# A nanobody interface with a DUF4219 domain-containing protein

The target is a DUF4219 domain-containing protein from Amygdaloideae, possibly a single domain of it: MTDTVVPSLIVHKLLNQNNYEVWSSRVKTYLLAKDLWDIVEATTEPPKREDGEVEYKAWRKSNAEALHFIRISCGEDTFSFIRGTSTAKVAWDILAEKLKPAEASQATGTGMCTFALSI

The starting binder is a 115-residue nanobody: EVQLVESGGGLVQAGESLRLSCAASGSILKGSLWGWYRQPPGKQREGVAAIQREDDESYAESVKGRFAISKANAKNTVYLQMNSLRPEDTAVYYCKVNDNLLSYWGQGTQVTVSS

The predicted pose of the binder on its target:
Amino acid sequence: MTDTVVPSLIVHKLLNQNNYEVWSSRVKTYLLAKDLWDIVEATTEPPKREDGEVEYKAWRKSNAEALHFIRISCGEDTFSFIRGTSTAKVAWDILAEKLKPAEASQATGTGMCTFALSI
Amino acid sequence: EVQLVESGGGLVQAGESLRLSCAASGSILKGSLWGWYRQPPGKQREGVAAIQREDDESYAESVKGRFAISKANAKNTVYLQMNSLRPEDTAVYYCKVNDNLLSYWGQGTQVTVSS
Repeated sequence: MTDTVVPSLIVHKLLNQNNYEVWSSRVKTYLLAKDLWDIVEATTEPPKREDGEVEYKAWRKSNAEALHFIRISCGEDTFSFIRGTSTAKVAWDILAEKLKPAEASQATGTGMCTFALSI
Repeated sequence: EVQLVESGGGLVQAGESLRLSCAASGSILKGSLWGWYRQPPGKQREGVAAIQREDDESYAESVKGRFAISKANAKNTVYLQMNSLRPEDTAVYYCKVNDNLLSYWGQGTQVTVSS
């Protein structure tokens, strides 16, 4: 029994304007399994080269893999939001800002209501 | 609050090996960035090796091919395997981890390599 399935074969649906919640849950789960989620969540500030070359280079390798996976998980329109980014955290935060539904909906007249029951 | 404790230092002869360990007392995220630094006598502290996760390691040029950093996430521990030691590797070796926007340092362990 081997882990021979490549991530691209498992992730079938690219990020679009309608699927952020499902997409983000699936991508987060993959990044957790690869020990890459901490880089995306920014529980540590990314090192700068001038602050420590060995730390920067080690971080750069992991950041590149996380950023790559986020990029290949985006459709053409959503990829355009992050085309110029160099950190996985920045890319993730931009996608959340652009595509994540508002946590609270307007109650008067508009009819869009984000159901807050979550797991 | 994270506390780091280094161990495994000592006096060895040139060409011998040592393995340093650094254990954290608190929870550390699996993707936290760890580093080993050293301060040779009379010199500034310098970076030796760092690891973000397995296979994402980096080394100072002076130690490439001789030193290997690794981590055991289940034990909240990082290691530095130091092979083919030279007198210029003599230093106090410090462990560092970056977690939750803070950096934590160990108290250091002395490595002395005699010729």

The site is an acidic, largely helical surface between target Lys34 and Glu65, including a loop from Thr43 to Pro47. All three of the binder's complementarity-determining regions (CDRs) reach it, and binder Tyr37, Lys96 and Asn98 converge on target Glu55. Residues are numbered sequentially along each chain, not by an antibody scheme.

Every structure and effect on binding described here comes from computation, not experiment. Each trial makes replacements in the working design, the best binder so far, and is compared with it.

## The binding loops across the site

Trial 1 is R53N+N100R. Binder Arg53 forms a salt bridge with target Glu65 and hydrogen bonds with Ser62 and the Lys34 backbone, while binder Asn100 grazes target Thr43 and Thr44. Binding-wise, the variant is predicted to be impaired. No reliable complex emerges, so the cause is uncertain, although asparagine cannot match arginine's reach or charge.

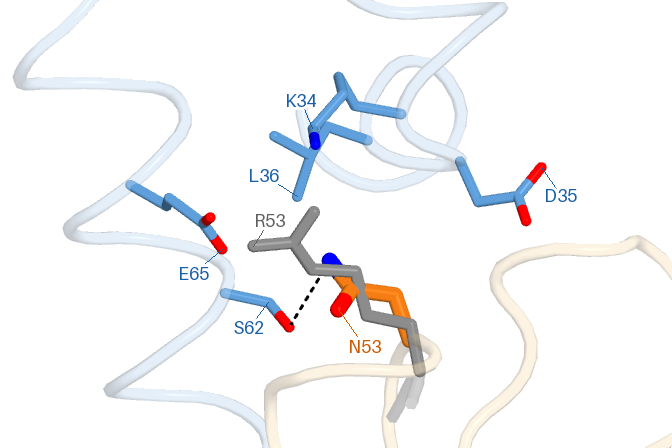
R53N near target Lys34, Ser62 and Glu65, with the old side chain gray, the new one orange and target residues blue. Dashes in these pictures mark polar contacts in a single prediction; the discussion ignores those that don't recur across predictions.

Trial 2 is S58N+Y59D+N98P. Binder Ser58 rests against target Val54, Lys57 and Ala58, binder Tyr59 brushes target Val54, and binder Asn98 hydrogen-bonds to target Glu55. If these replacements are applied, predicted binding falls sharply. The pose becomes uncertain. Proline cannot donate a hydrogen bond and aspartate adds charge near an acidic surface, so either might contribute.

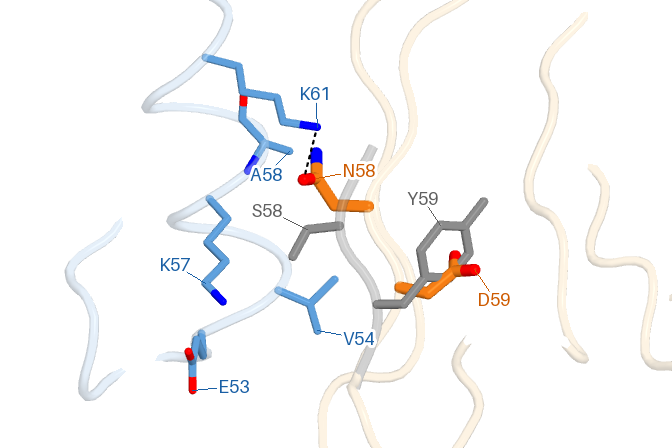
S58N and Y59D near target Val54, Lys57 and Ala58.

Trial 3 is A50R+I51L+E57D. Binder Ala50 lies against target Val54 and Glu55, binder Ile51 skims target Ala58, and the backbone of binder Glu57 bonds to target Lys61. According to the model, the combination greatly decreases binding. No dependable pose remains, perhaps because arginine cannot fit where a methyl group sat.

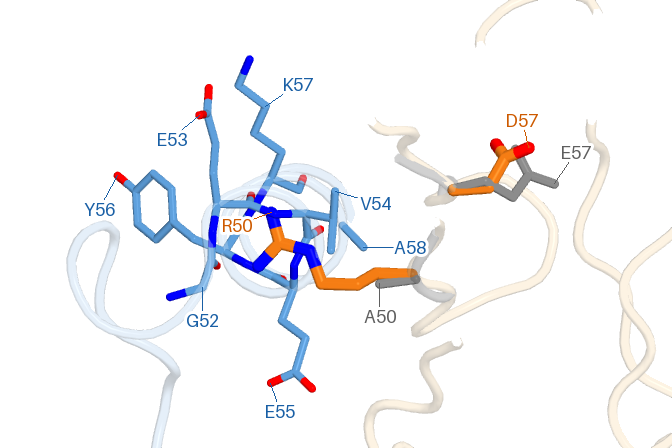
A50R and E57D, overlaid on the earlier pose, near target Val54 and Glu55.

Trial 4, G31I+A50P+L101M, changes Ala50 again, along with binder Gly31, whose backbone bonds to target Asp38, and binder Leu101, which contacts target Thr43 and Thr44. Predicted binding is severely impaired. The model cannot place the binder securely. Losing a glycine and adding a proline could both distort the backbone.

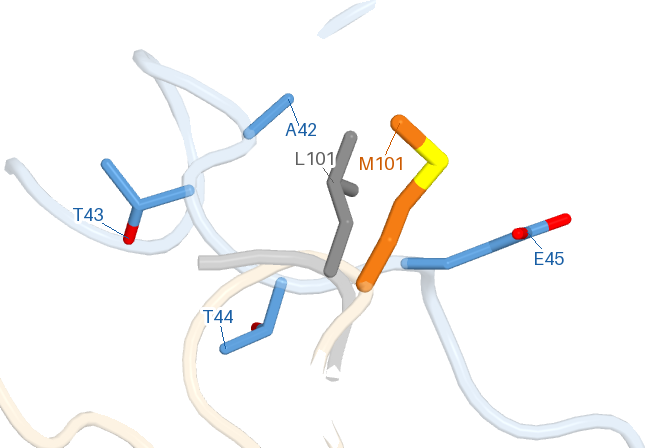
L101M, overlaid on the earlier pose, beside target Thr43 and Thr44.

Trial 5 is A50L+Q52N+Y59F. Binder Ala50 and Tyr59 both meet target Val54, and binder Gln52 lies against target Ile39, Trp59 and Ser62. With these replacements, binding is expected to drop steeply. The pose is again unreliable. Arginine, proline and leucine at position 50 all accompany large losses, suggesting a tight space, though none is tested alone.

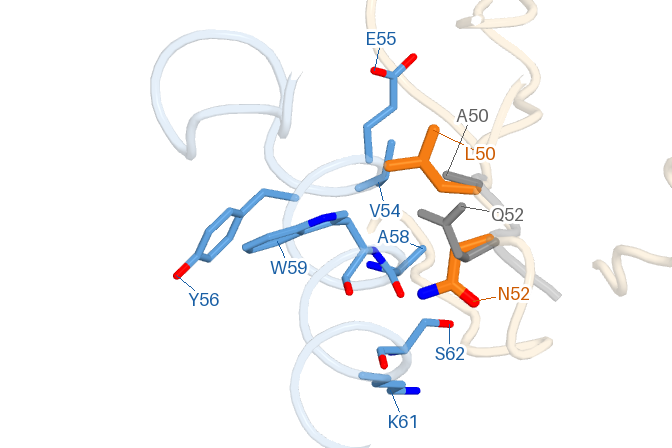
Q52N and A50L, overlaid on the earlier pose, near target Val54, Glu55, Trp59 and Ser62.

## CDR2 and the surface around target Ser62

Trial 6 is D55T+D56A. Binder Asp55 has no lasting contact. Binder Asp56 touches target Lys61 and hydrogen-bonds to Ser62, but lies close to the like charge of Glu65. According to the model, the pair increases binding, and it enters the working design. Binder Thr55 makes no stable contact, and Ala56 only grazes the target helix. Relief of charge repulsion probably outweighs the lost hydrogen bonds.

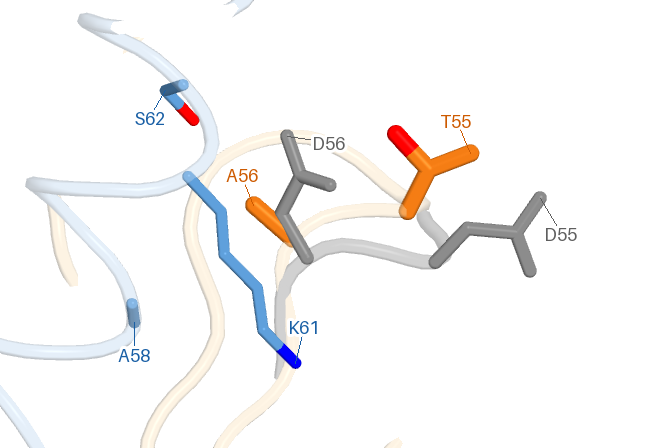
D56A and D55T near target Ala58, Lys61 and Ser62.

Trial 7 is Q52R alone, replacing a glutamine that now rests on target Ile39 and Ser62. The variant's predicted binding is badly impaired. There is no trustworthy pose to explain why. One possibility is that adjacent arginines at binder positions 52 and 53 compete for room.

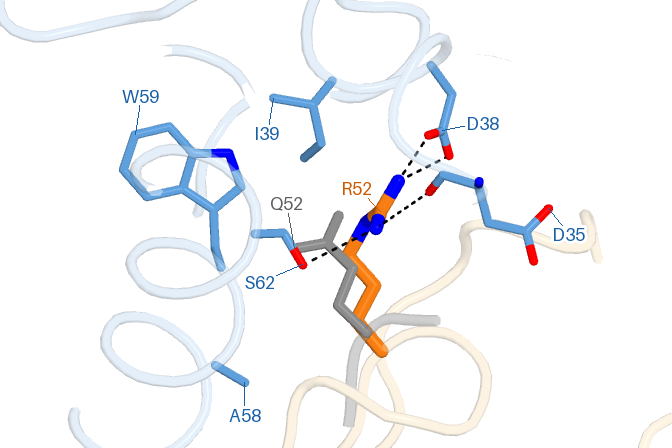
Q52R near target Asp35, Asp38, Ile39 and Ser62.

Trial 8 is A56Y+N100Y. Binder Ala56 lightly touches target Ala58, Lys61 and Ser62, and binder Asn100 brushes target Thr44. If both become tyrosine, computed binding goes far down. No convincing complex forms, possibly because light contact does not mean there is space for an aromatic ring.

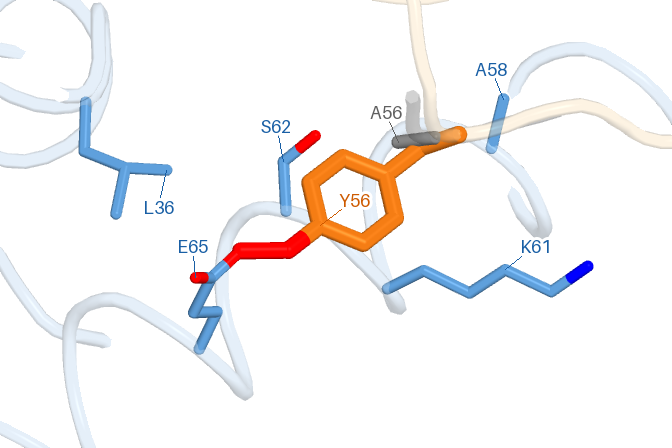
A56Y near target Lys61, Ser62 and Glu65.

Trial 9 is I51W+R53N+N100L. Binder Ile51 and Asn100 graze target Ala58 and Thr44 respectively, while binder Arg53 spans target Lys34 to Glu65. The model predicts a large decrease in binding and gives no secure pose. Tryptophan may disrupt the base of CDR2, but its effect cannot be separated from the others.

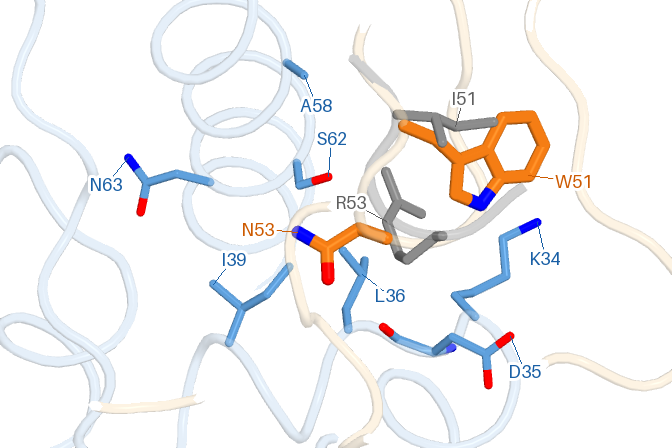
R53N and I51W, overlaid on the earlier pose, near target Lys34, Ala58 and Ser62.

Trial 10 is R53T alone. The arginine holds its salt bridge to target Glu65, bonds to Lys34 and Ser62, and lies against Asp35 and Leu36. Predicted binding is improved, and the replacement is kept. Binder Thr53 contacts only target Asp35, but new interactions appear elsewhere: binder Thr55 hydrogen-bonds to target Glu65, binder Asn73 bonds to target Asp35, and binder Ala56 settles against target Lys61. A compact residue may let the loop seat better. Asparagine is also compact, but both R53N trials carried other replacements.

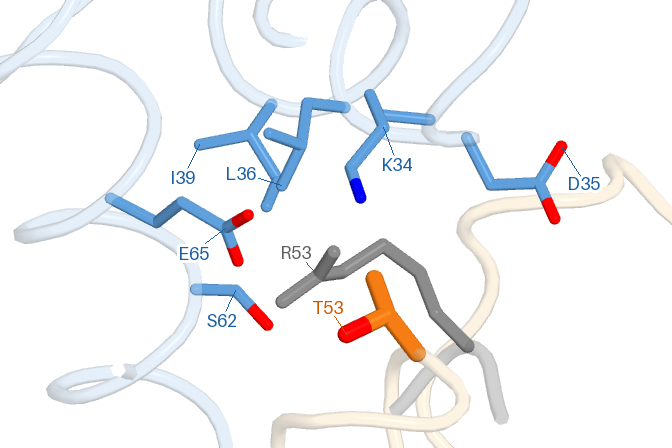
R53T near target Lys34, Asp35, Ser62 and Glu65.

## CDR3 and the target's Thr43–Pro47 loop

Trial 11 is L33M+S58L+N100D. Binder Leu33 contacts target Pro47 and Glu55, binder Ser58 sits against the Val54 helix, and binder Asn100 now shares a backbone hydrogen bond with target Thr43. With these replacements, binding is expected to fall heavily. The pose is unresolved. Bulk at position 58 or an acid near target Glu45 could be responsible.

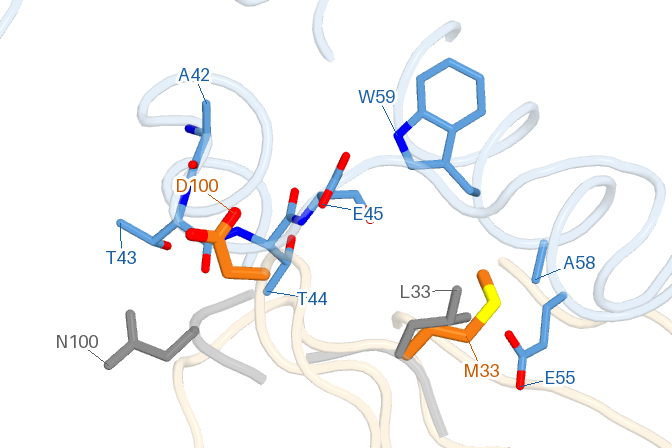
L33M and N100D, overlaid on the earlier pose, near target Thr43, Glu45 and Glu55.

Trial 12 is N98Y, replacing an asparagine bonded to target Glu55. According to the model, it decreases binding. The tyrosine keeps that bond and leans on the glutamate, but the binder loses contacts with target Asp35 and Pro47 and the backbone bond to Thr43. The ring seems to fit at its neighbours' expense.

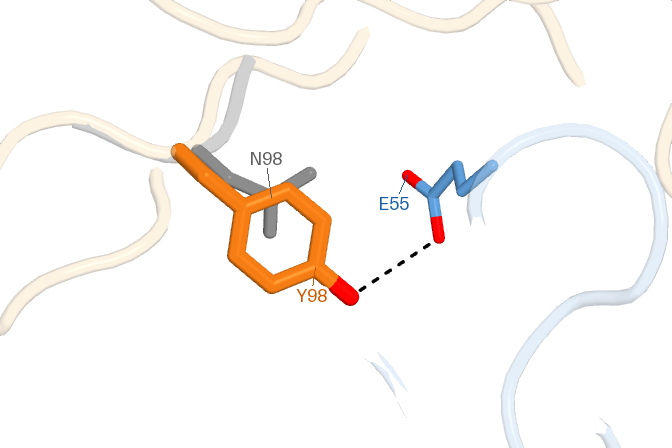
N98Y beside target Glu55.

Trial 13 is Q52R+N98Y+L101G. Binder Gln52 touches target Ile39, Trp59 and Ser62, and binder Asn98 bonds to target Glu55. Binder Leu101 contacts target Thr44 and Glu45 and shares a backbone bond with Thr43. Predicted binding is improved, and all three are carried forward.

Binder Arg52 forms a salt bridge with target Asp38 and hydrogen bonds with Ser62 and the Asp35 backbone. Binder Tyr98 now lies on target Pro46 and Pro47 and bonds to the Glu45 backbone, while Gly101 makes no lasting contact. Binder Lys30 gains a salt bridge with target Asp35, although binder Leu29 and Gly31 release target Asp38.

Q52R and N98Y each lowered predicted binding alone, so context matters. Removing Leu101 may make room for the tyrosine, and the earlier removal of Arg53 may accommodate Arg52. Neither explanation is tested separately.

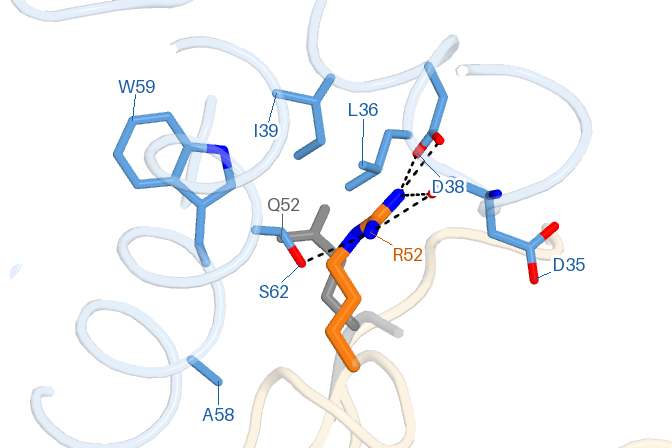
Q52R near target Asp35, Asp38, Ile39 and Ser62.

Trial 14 is S103H, at a serine with no persistent target contact. If it is applied, predicted binding stays about flat, and the working design keeps serine. The histidine reaches target Asp51, but this peripheral contact apparently adds little.

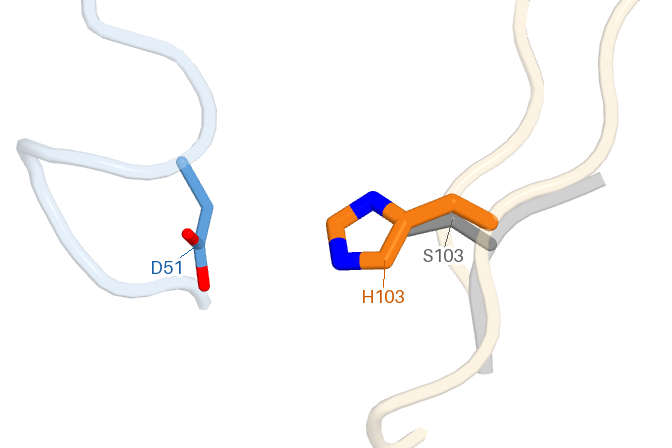
S103H beside target Asp51.

## Along the target's Asp51–Glu65 stretch

Trial 15 is A56L+K96T. Binder Ala56 rests on target Ser62, while binder Lys96 forms a salt bridge with target Glu55 and bonds to the Asp51 backbone. According to the model, the pair greatly decreases binding. No reliable pose survives. Threonine cannot supply the salt bridge, and leucine, like tyrosine earlier, may crowd position 56.

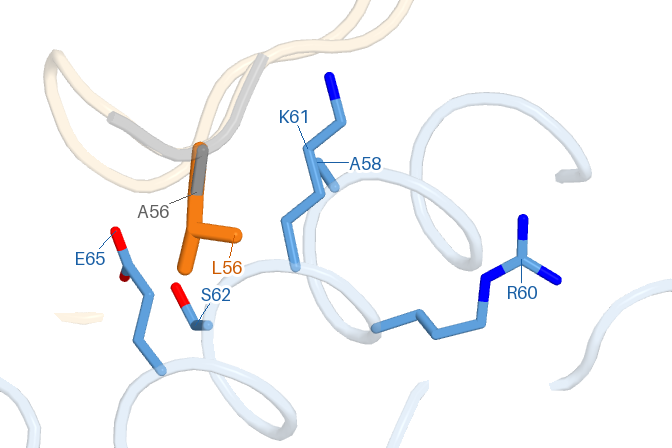
A56L, overlaid on the earlier pose, near target Lys61, Ser62 and Glu65.

Trial 16 is T53L+T55Y+S58V. Binder Thr53 grazes target Asp35, Ser62 and Glu65, binder Thr55 bonds to target Glu65, and binder Ser58 now bonds to the target Val54 backbone. Predicted binding is strongly impaired. Binder Leu53 contacts target Asp35, Tyr55 merely brushes target Lys34 and Glu65, and Val58 lies on target Lys57, Ala58 and Lys61. The added packing apparently cannot make up for the lost hydrogen bonds.

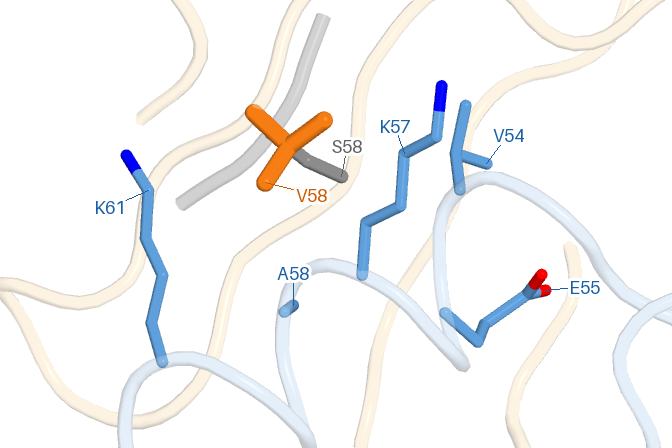
S58V near target Val54, Lys57, Ala58 and Lys61.

Trial 17 is L33I+E57I+S103H. Binder Leu33 contacts target Pro47, Glu55, Ala58 and Trp59, binder Glu57 bonds through its backbone to target Lys61, and binder Ser103 has no stable partner. With these replacements, predicted binding goes up, and all are retained. Binder Ile33 keeps the leucine's contacts except Ala58, Ile57 preserves the backbone bond, and His103 reaches target Asp51. Binder Asn100 gains a bond to the target Glu45 backbone, while binder Lys30 loses its packing against target Asp35. Since S103H alone made little difference, the isoleucines probably matter, perhaps through a better fit or the removal of another acid.

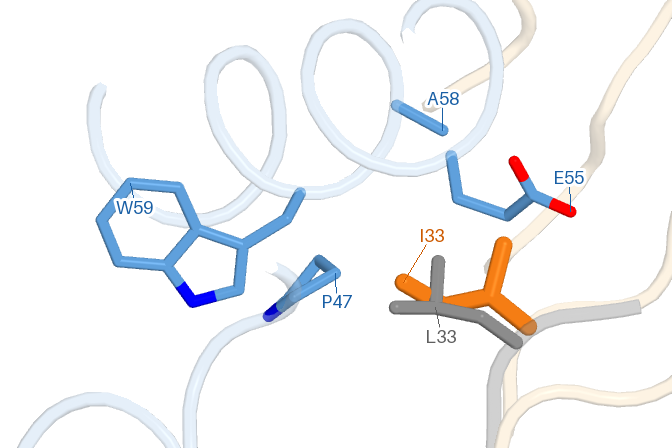
L33I near target Pro47, Glu55, Ala58 and Trp59.

## The complete interface

The best design overall comes from trial 17: EVQLVESGGGLVQAGESLRLSCAASGSILKGSIWGWYRQPPGKQREGVAAIRTETAISYAESVKGRFAISKANAKNTVYLQMNSLRPEDTAVYYCKVYDNGLHYWGQGTQVTVSS

It carries L33I+Q52R+R53T+D55T+D56A+E57I+N98Y+L101G+S103H. It is predicted to bind far better than the starting nanobody, and its interface is modelled with confidence.

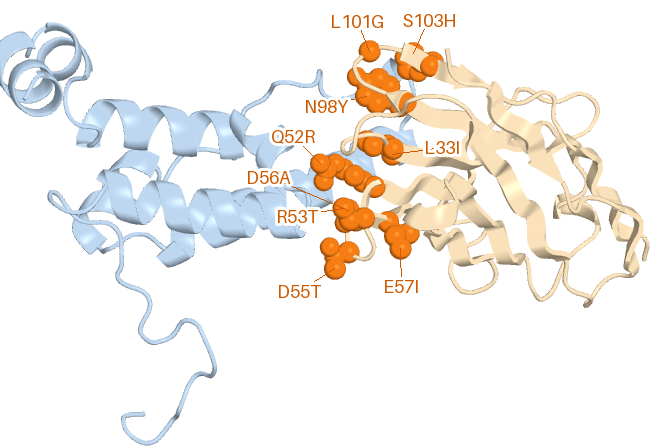
The final complex, with the target pale blue, the binder pale orange and side chains that differ from the start as orange spheres.

## What the target wants from a binder

The predictions favor positive charges and hydrogen-bond donors placed against particular acids: binder Lys96 and Tyr37 at target Glu55, binder Arg52 at target Asp38, and binder Thr55 at target Glu65. Nonpolar contact comes from binder Ile33 against target Pro47 and Trp59, and binder Tyr98 against target Pro46 and Pro47. Binder Asn100 and Ser58 bond to the target's backbone. Arg52 and Tyr98 are favored only in combination, in designs that also carry Thr53 and Gly101.

Along the target helix, the predictions favor small side chains: alanine at binder positions 50 and 56, threonine at 53 and serine at 58. They argue against acidic residues near target Glu65, bulk at positions 50, 56 and 58, and loss of Lys96, although this evidence comes from combined replacements.